# A nanobody on the acidic surface of a peroxiredoxin

The surface covered by this nanobody was a patch of short helices and loops, rich in aspartate and glutamate, on a peroxiredoxin from a Nitrospinota bacterium. All structures and binding effects described here came from calculation rather than experiment.

Target sequence: MSNGPTSGAQFVIFAHSGDYDRLYQVATLAVSASANGDDVRVILFFEALRRFADDDLDDTRLPASYGEEGSRIEARMKKARAHSVSDLIDTARQTGKLKLYACAAQVKFLDLSEEDLEGIVDEVISLPNFLKQTSGARTKLFI

Starting nanobody: DVQLVESGGGLVQPGGSLRLSCAASESISSFQRMAWYRQGPGEQRELVAVITSSGLTFYADSVKGRFTISRDNAKNMVYLLMSNLRPEDTAVYYCNRNRNGPWGQGTQVTVSS

Computed backbone of the complex, before any changes:
Amino acid sequence: MSNGPTSGAQFVIFAHSGDYDRLYQVATLAVSASANGDDVRVILFFEALRRFADDDLDDTRLPASYGEEGSRIEARMKKARAHSVSDLIDTARQTGKLKLYACAAQVKFLDLSEEDLEGIVDEVISLPNFLKQTSGARTKLFI
Amino acid sequence: DVQLVESGGGLVQPGGSLRLSCAASESISSFQRMAWYRQGPGEQRELVAVITSSGLTFYADSVKGRFTISRDNAKNMVYLLMSNLRPEDTAVYYCNRNRNGPWGQGTQVTVSS
């Protein structure tokens, strides 16, 4: 990959929410940044980690605050054949620029094993080590 | 709900080969991973092989180099090609996408002379 002016920079996402709208944003940002040639690193916490581990990313669970509009949004997404979160993550992975991490503490909190995460994340890492590896990131997002 | 049905097990001599099949009741193209597990007599269920949606594979050390997992998204099938089988491979084999079940009946593989 070329290291042009904007390519090759680290793009880091700290993902904690299991809400579908936030997971959708994590996925679309990962696709866009990886297609742009950035070194994309996503670290998973809490409900985001659980949804990846359980492979239920495409359950369109929107926040309750959407009320009745949430169902209409879901219907419109299905009618439009919008890419699912799992499809977007796959697209980002196919670029070779996406690396997924699980926070080691959260793996313990959720009672997950290495076998549960095999094929789901690329690395289980402590937060201090992750921060050290990404200290120079151009972009850091908390979603 | 997705139903997964395992087949292809049987009795085989040491050194033999078998191909297990896992038929899904609906599309598997969006599943981040599919996996084979096995449970020997009196043992805990253990992970055997994983294949991701992108085709990357991972294997337990005990089967690496002998087993090959594959998936055919068009047919909603996952396969486990087992070669150079050993008596310790005797188990009920299950396919599943994640740890949470529900688990099907599985398919029995017996390696014995």
């Amino acid at each position: 990959m070329s290291n042009g002016p904007t390519s090759g920079a680290q793009f880091v996402i700290f993902a904690h929410s299991g809400d579908y709208d936030r997971l959708y944003q994590v996925a679309t940002l990962a696709v866009s940044a990886s297609a742009n040639g950035d070194d994309v690193r996503v670290i998973l916490f809490f409900e985001a980690l659980r949804r990846f581990a359980d492979d239920d990313l495409d359950d369109t669970r929107l926040p309750a605050s959407y009320g009745e509009e949430g169902s209409r949004i879901e219907a419109r997404m299905k009618k439009a054949r919008a890419h699912s979160v799992s499809d977007l993550i796959d697209t980002a992975r196919q670029t070779g620029k996406l690396k997924l991490y699980a926070c080691a503490a959260q793996v313990k909190f959720l009672d997950l094993s290495e076998e549960d995460l095999e094929g789901i994340v690329d690395e289980v890492i402590s937060l201090p080590n992750f921060l050290k590896q990404t200290s120079g990131a151009r972009t850091k997002l908390f979603i | 709900d997705v139903q997964l049905v395992e087949s292809g097990g049987g009795l085989v001599q040491p050194g033999g080969s078998l191909r297990l099949s896992c038929a899904a009741s609906e599309s598997i193209s969006s599943f981040q991973r599919m996996a084979w597990y096995r449970q020997g007599p009196g043992e805990q269920r253990e992970l055997v092989a994983v294949i991701t949606s992108s085709g990357l594979t991972f294997y337990a050390d005990s089967v690496k180099g002998r087993f090959t997992i594959s998936r055919d998204n068009a047919k909603n099938m996952v396969y486990l090609l087992m070669s150079n089988l050993r008596p310790e491979d005797t188990a009920v084999y299950y396919c599943n996408r994640n740890r949470n079940g529900p688990w099907g009946q599985g398919t029995q593989v017996t390696v014995s002379s």

Residues are numbered sequentially along each chain, not by an antibody convention. The binder's CDR1 and CDR3 loops met the target around D54, D55 and E115 to I120, while CDR2 reached D90, E118 and G119. The starting nanobody served as the first lead.

## 1. Positions 32 and 56

The first variant changed Q to L at position 32 in CDR1 and L to E at position 56 in CDR2. Q32 had hydrogen-bonded to target F52 and D55 and rested against L57 and I120; L56 had no steady contact. Association was predicted to be favored over the starting design, and this variant became the current lead.

L32 kept a backbone hydrogen bond to D55 and nestled among target F52, L57 and I120, while binder S30 gained contact with target D87. Leucine plausibly suited this nonpolar spot, although E56, still without a partner, may have contributed.

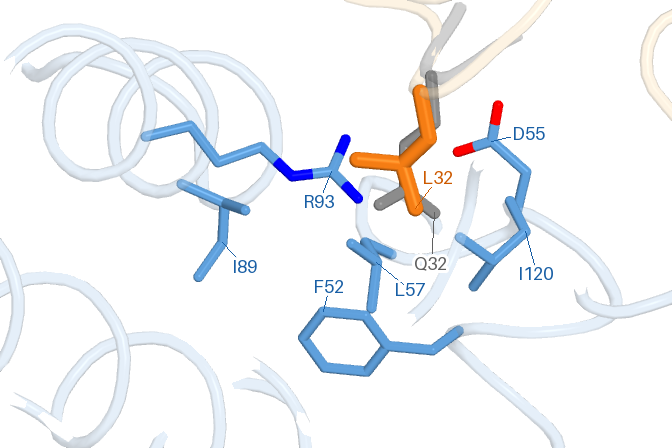
Q to L at position 32 near target F52, L57 and I120, with the old side chain gray, the new one orange and target residues blue. These views use one predicted model apiece and draw its polar contacts as dashes; only those that persist from model to model count as bonds in the text.

## 2. Positions 50 and 53

CDR2 received V to D at position 50 and S to F at position 53. V50 had grazed target E118, and S53 had hydrogen-bonded to D90. In the prediction, this binder greatly underperformed the current lead.

No reliable pose emerged. Aspartate may have repelled E118, and phenylalanine could not supply serine's hydrogen bond.

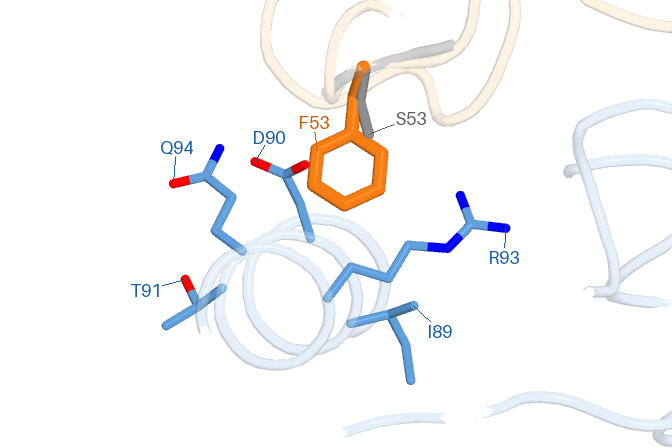
S to F at position 53, overlaid on the earlier pose near target D90 and R93.

## 3. Positions 31 and 97

This variant combined F to L at position 31 with R to Y at position 97 in CDR3. F31 had brushed target D55, whereas R97 had formed a salt bridge with it and hydrogen-bonded to its backbone. Together, the mutations appeared unfavorable to computed binding.

L31 remained peripheral, Y97 merely rested against D55, and binder R99 gained contact with target L112. The lost charge pair was the likelier cause.

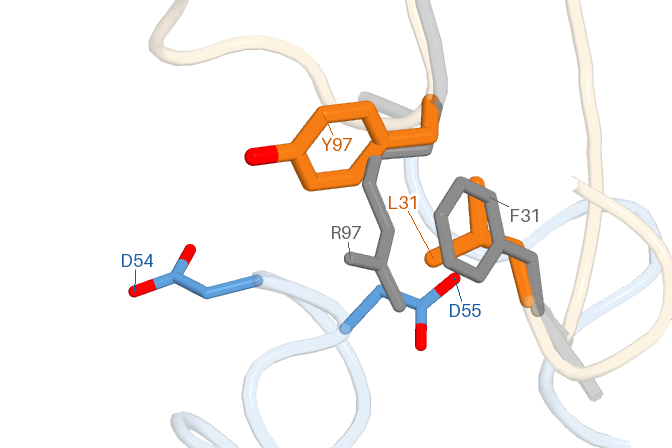
R to Y at position 97 and F to L at position 31, beside target D54 and D55.

## 4. Positions 29 and 32

CDR1 took S to A at position 29, which lacked steady contacts, and L to M at position 32, among target F52, L57 and I120. Once these were made, the predicted interaction stayed about the same, and the lead was retained.

M32 kept most of leucine's contacts but not L57, while binder S30 and N98 eased away from target D87 and D54. The site seemed to tolerate either nonpolar side chain.

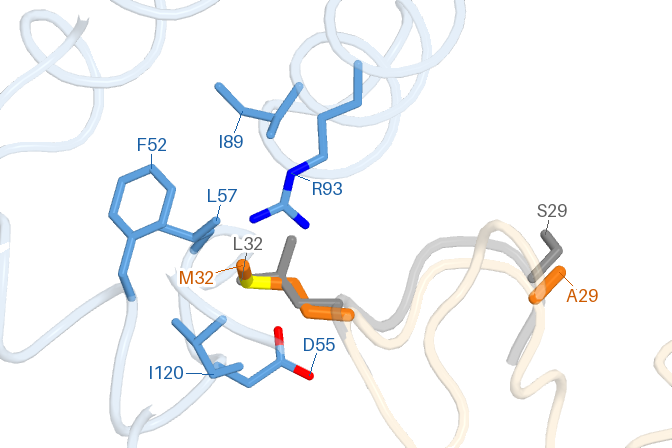
L to M at position 32 and S to A at position 29, with target F52, L57 and I120.

## 5. Positions 31, 33, 53 and 100

The mutations were F to H at position 31, R to Y at position 33, S to R at position 53 and N to R at position 100. F31 had brushed target D55; the other three had hydrogen-bonded, respectively, to the backbone of E115 and E118, to D90 and to D54. The model indicated a severely weakened interface.

The binder had no dependable placement. New arginines evidently did not make up for disturbing established hydrogen bonds, though no single mutation could be blamed.

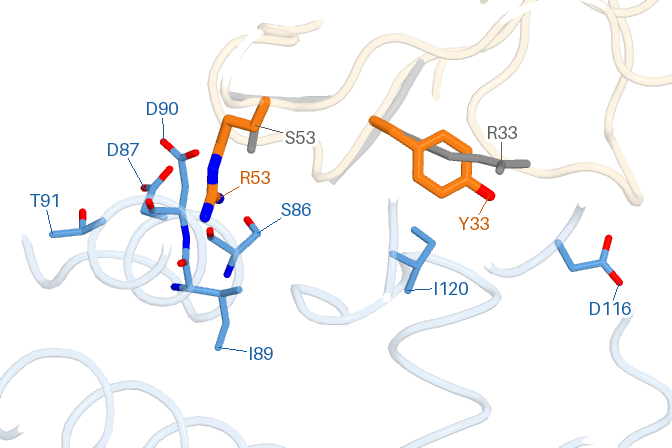
R to Y at position 33 and S to R at position 53, overlaid on the earlier pose near target D90, D116 and I120.

## 6. Position 30

The sole mutation was S to A at position 30, whose serine had hydrogen-bonded to target S86. Predicted association was on par with the current lead, which stayed in place.

A30 lost that bond but still lay against target S86 and D87, suggesting that the hydroxyl was dispensable.

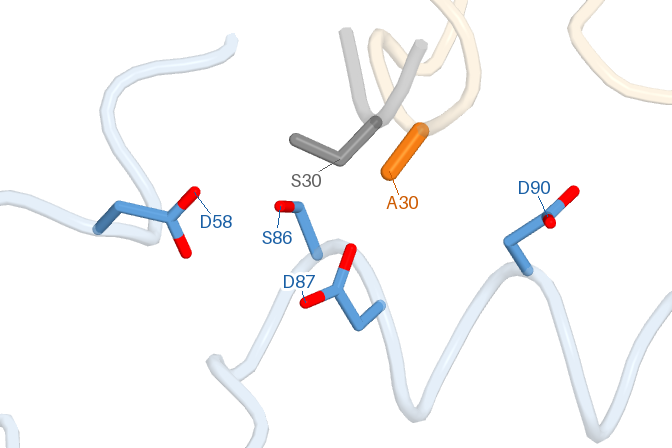
S to A at position 30, beside target S86 and D87.

## 7. Positions 31, 32, 53 and 58

This variant carried F to V at position 31, L to P at position 32, S to M at position 53 and F to H at position 58. The old residues had met target D55, the nonpolar spot at L57, D90 and the E118–G119 loop, respectively. The binder fell far short of the current lead in modelled binding.

Its pose was unresolved. Proline lacks a backbone NH and methionine lacks a hydroxyl, so bonds to D55 and D90 may both have suffered.

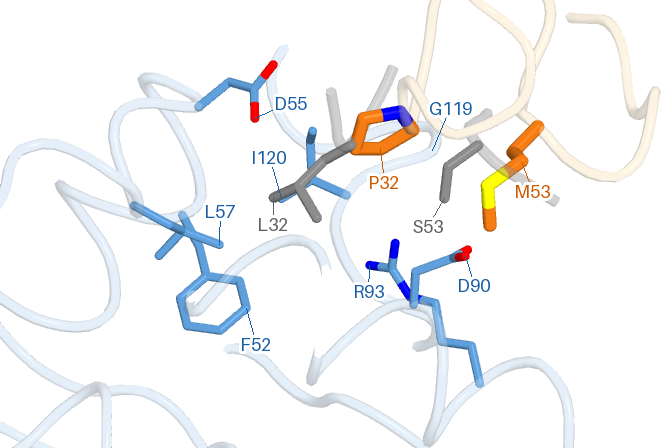
L to P at position 32 and S to M at position 53, with target D55, L57 and D90.

## 8. Positions 29, 31, 50 and 54

The changes were S to N at position 29, F to Y at position 31, V to I at position 50 and S to I at position 54. S29 had no steady partner, and the others had only skimmed target D55, E118 and D90, respectively. The set appeared favorable to predicted binding and gave the new lead.

I50 now pressed against E118, I54 lay across target D90, R93 and Q94, and binder E56 formed a salt bridge with R93. N29 and Y31 stayed marginal, and binder S30 and N98 lost some packing. The larger CDR2 side chains probably filled gaps, although none was tested alone.

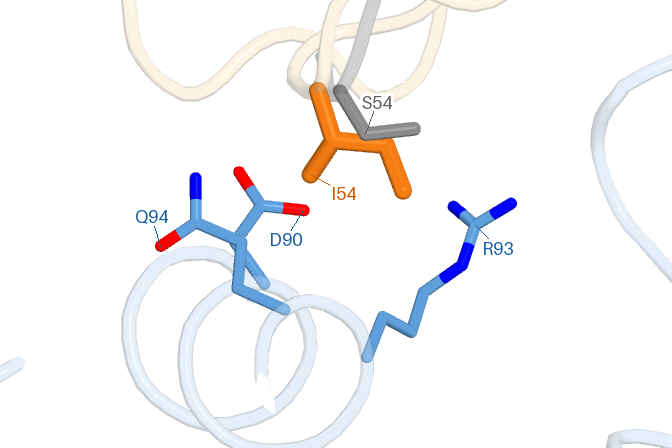
S to I at position 54, beside target D90, R93 and Q94.

## 9. Positions 33, 50, 58 and 97

Next came R to Q at position 33, I to L at position 50, F to L at position 58 and R to F at position 97. The first three residues had held the target's E115–I120 stretch, and R97 had paired with D55. With these mutations, the computed interaction was badly undermined.

No convincing pose was found. Removing two arginines from an acidic interface was a plausible cause.

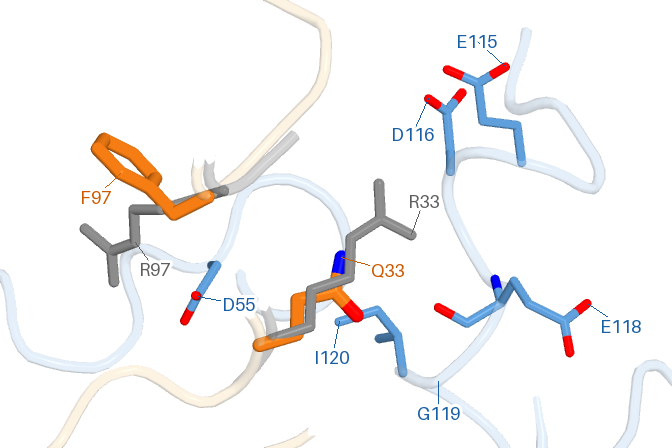
R to Q at position 33 and R to F at position 97, overlaid on the earlier pose near target D55, E115 and E118.

## 10. Positions 58 and 97

F to L at position 58 accompanied R to P at position 97, replacing residues that had covered target E118 and G119 and paired with D55. According to the model, the interface weakened.

The binder adopted a different pose, with L58 against target Q94 and P97 against R81. This suggested that the old contacts had helped to orient it.

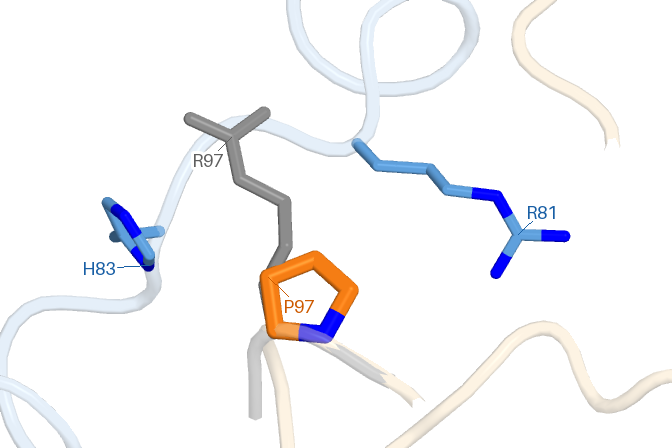
R to P at position 97 near target R81 and H83, with the old binder overlaid on the new pose.

## 11. Position 99

In CDR3, R to L at position 99 replaced the salt-bridge partner of target D116. Predicted association was disfavored relative to the current lead.

L99 still touched D116 but could not pair with its charge, which probably explained the loss.

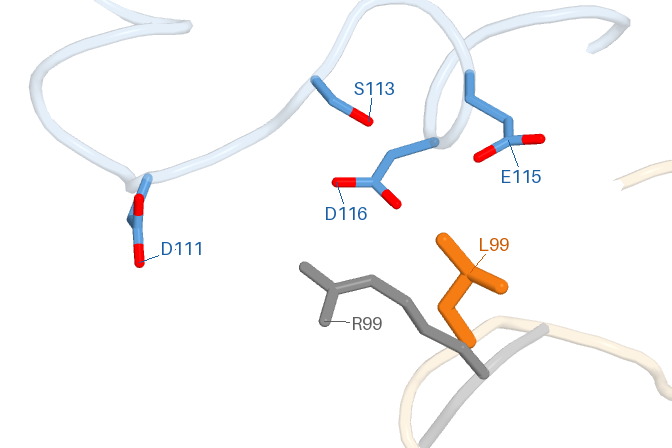
R to L at position 99, near target E115 and D116.

## 12. Position 97

R to Y at position 97, at the salt bridge to target D55, was now tried alone. This binder trailed far behind the current lead in computed binding.

It had no trustworthy pose. The isolated mutation supported the inference that D55 needed a positive partner, although the contacts did not explain why variant 3 had suffered less.

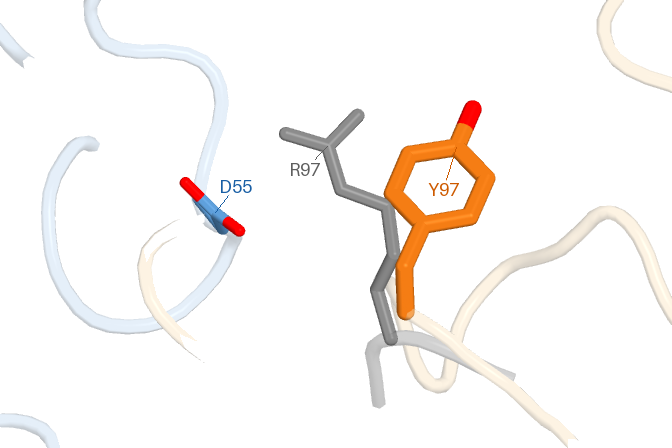
R to Y at position 97, overlaid on the earlier pose beside target D55.

## 13. Position 54

I to Y at position 54 altered the residue lying across target D90, R93 and Q94. The mutation appeared highly unfavorable to predicted binding.

The pose shifted, carrying Y54 to target S32, A35 and N36, and binder E56 lost its salt bridge to R93. The ring was perhaps too bulky for a site that had accepted serine and isoleucine.

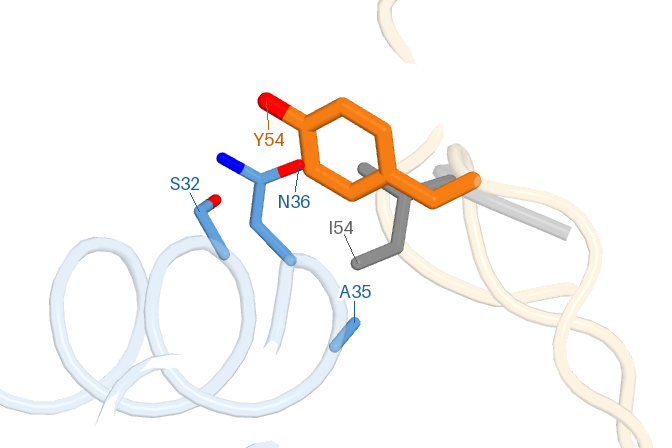
I to Y at position 54 near target S32, A35 and N36, with the old binder overlaid on the new pose.

## 14. Position 98

N to P at position 98 replaced a CDR3 residue that had hydrogen-bonded to the backbone of target D54. Once it was made, the modelled interaction was strengthened, and the variant became the current lead.

P98 only grazed target A53, but binder R99 now engaged D54 as well as D116, and binder R33 gained contact with G119 and a hydrogen bond to the D116 backbone. Proline may have stiffened the loop in a shape that positioned its neighbors well.

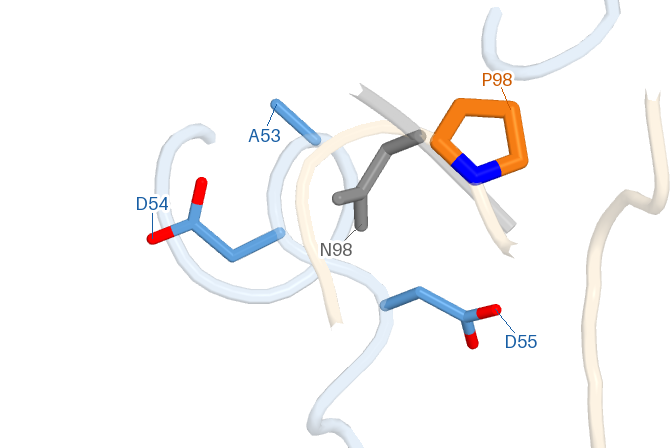
N to P at position 98, beside target A53, D54 and D55.

## 15. Positions 30, 50, 58 and 99

This variant combined S to A at position 30, I to L at position 50, F to Y at position 58 and R to K at position 99. S30 had lightly touched target D55, D58 and S86, I50 and F58 had leaned on E118, and R99 had bridged D54 and D116. The model reported a much weaker interface.

A30 and Y58 kept their contacts and K99 both salt bridges, though it packed less against D54. L50 loosened from E118, and binder N100 lost its hydrogen bond to the D55 backbone. These modest changes did not fully explain so large a drop.

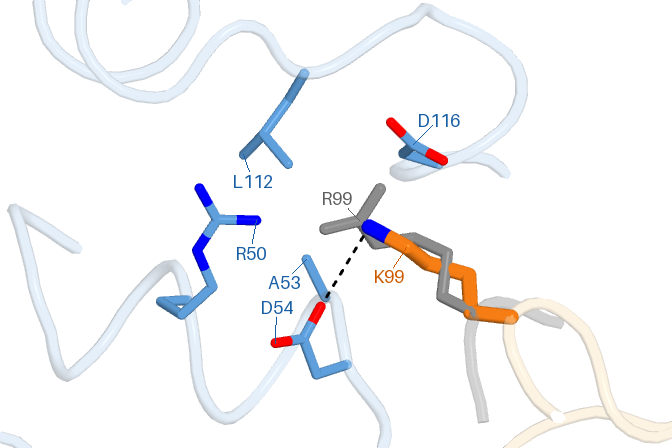
R to K at position 99, near target D54 and D116.

## 16. Positions 56, 58, 97 and 99

The mutations were E to F at position 56, F to Y at position 58, R to I at position 97 and R to S at position 99. F58 had covered target E118 and G119, while the others had formed salt bridges to R93, D55, D54 and D116. Predicted association was strongly disfavored relative to the current lead.

No credible pose remained, probably because those charge pairs had been removed together.

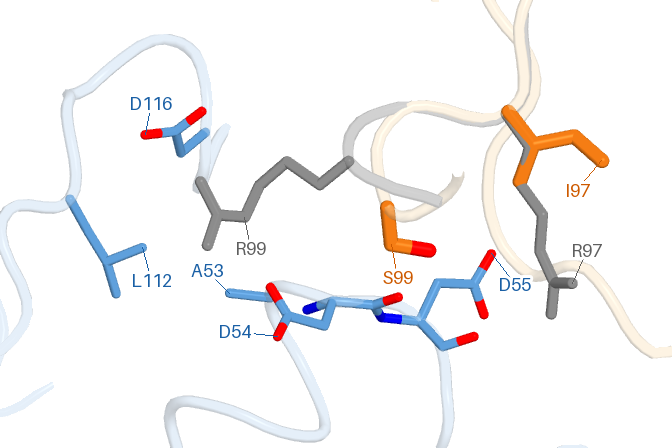
R to S at position 99 and R to I at position 97, overlaid on the earlier pose near target D54, D55 and D116.

## What the predictions favored

The best design was variant 14, which also carried the mutations of variants 1 and 8. It had a confidently modelled interface and was predicted to bind far better than the starting nanobody.

Final nanobody: DVQLVESGGGLVQPGGSLRLSCAASESINSYLRMAWYRQGPGEQRELVAIITSIGETFYADSVKGRFTISRDNAKNMVYLLMSNLRPEDTAVYYCNRPRNGPWGQGTQVTVSS

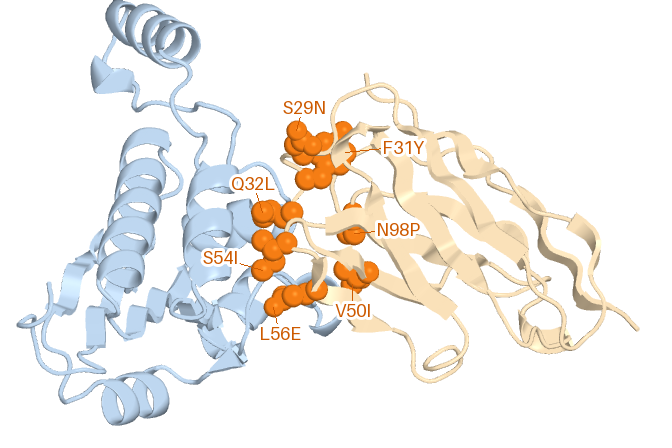
The final complex, with the target pale blue, the binder pale orange and side chains that differ from the start as orange spheres.

The predictions favored arginines at binder positions 97 and 99, facing target D55 and the pair D54 and D116, with proline between them. They favored leucine or methionine at position 32, in the nonpolar spot by target I120. In CDR2, the preferred combination placed I50 against target E118, I54 across D90, R93 and Q94, and E56 opposite R93.

Binder R33, S53 and F58 were best retained, bonding to the target backbone at E115, D116 and E118, bonding to D90 and covering G119, respectively, although each was changed only alongside other residues. Position 30 tolerated alanine. The clearest things to avoid were uncharged replacements at positions 97 and 99 and a bulky tyrosine at position 54.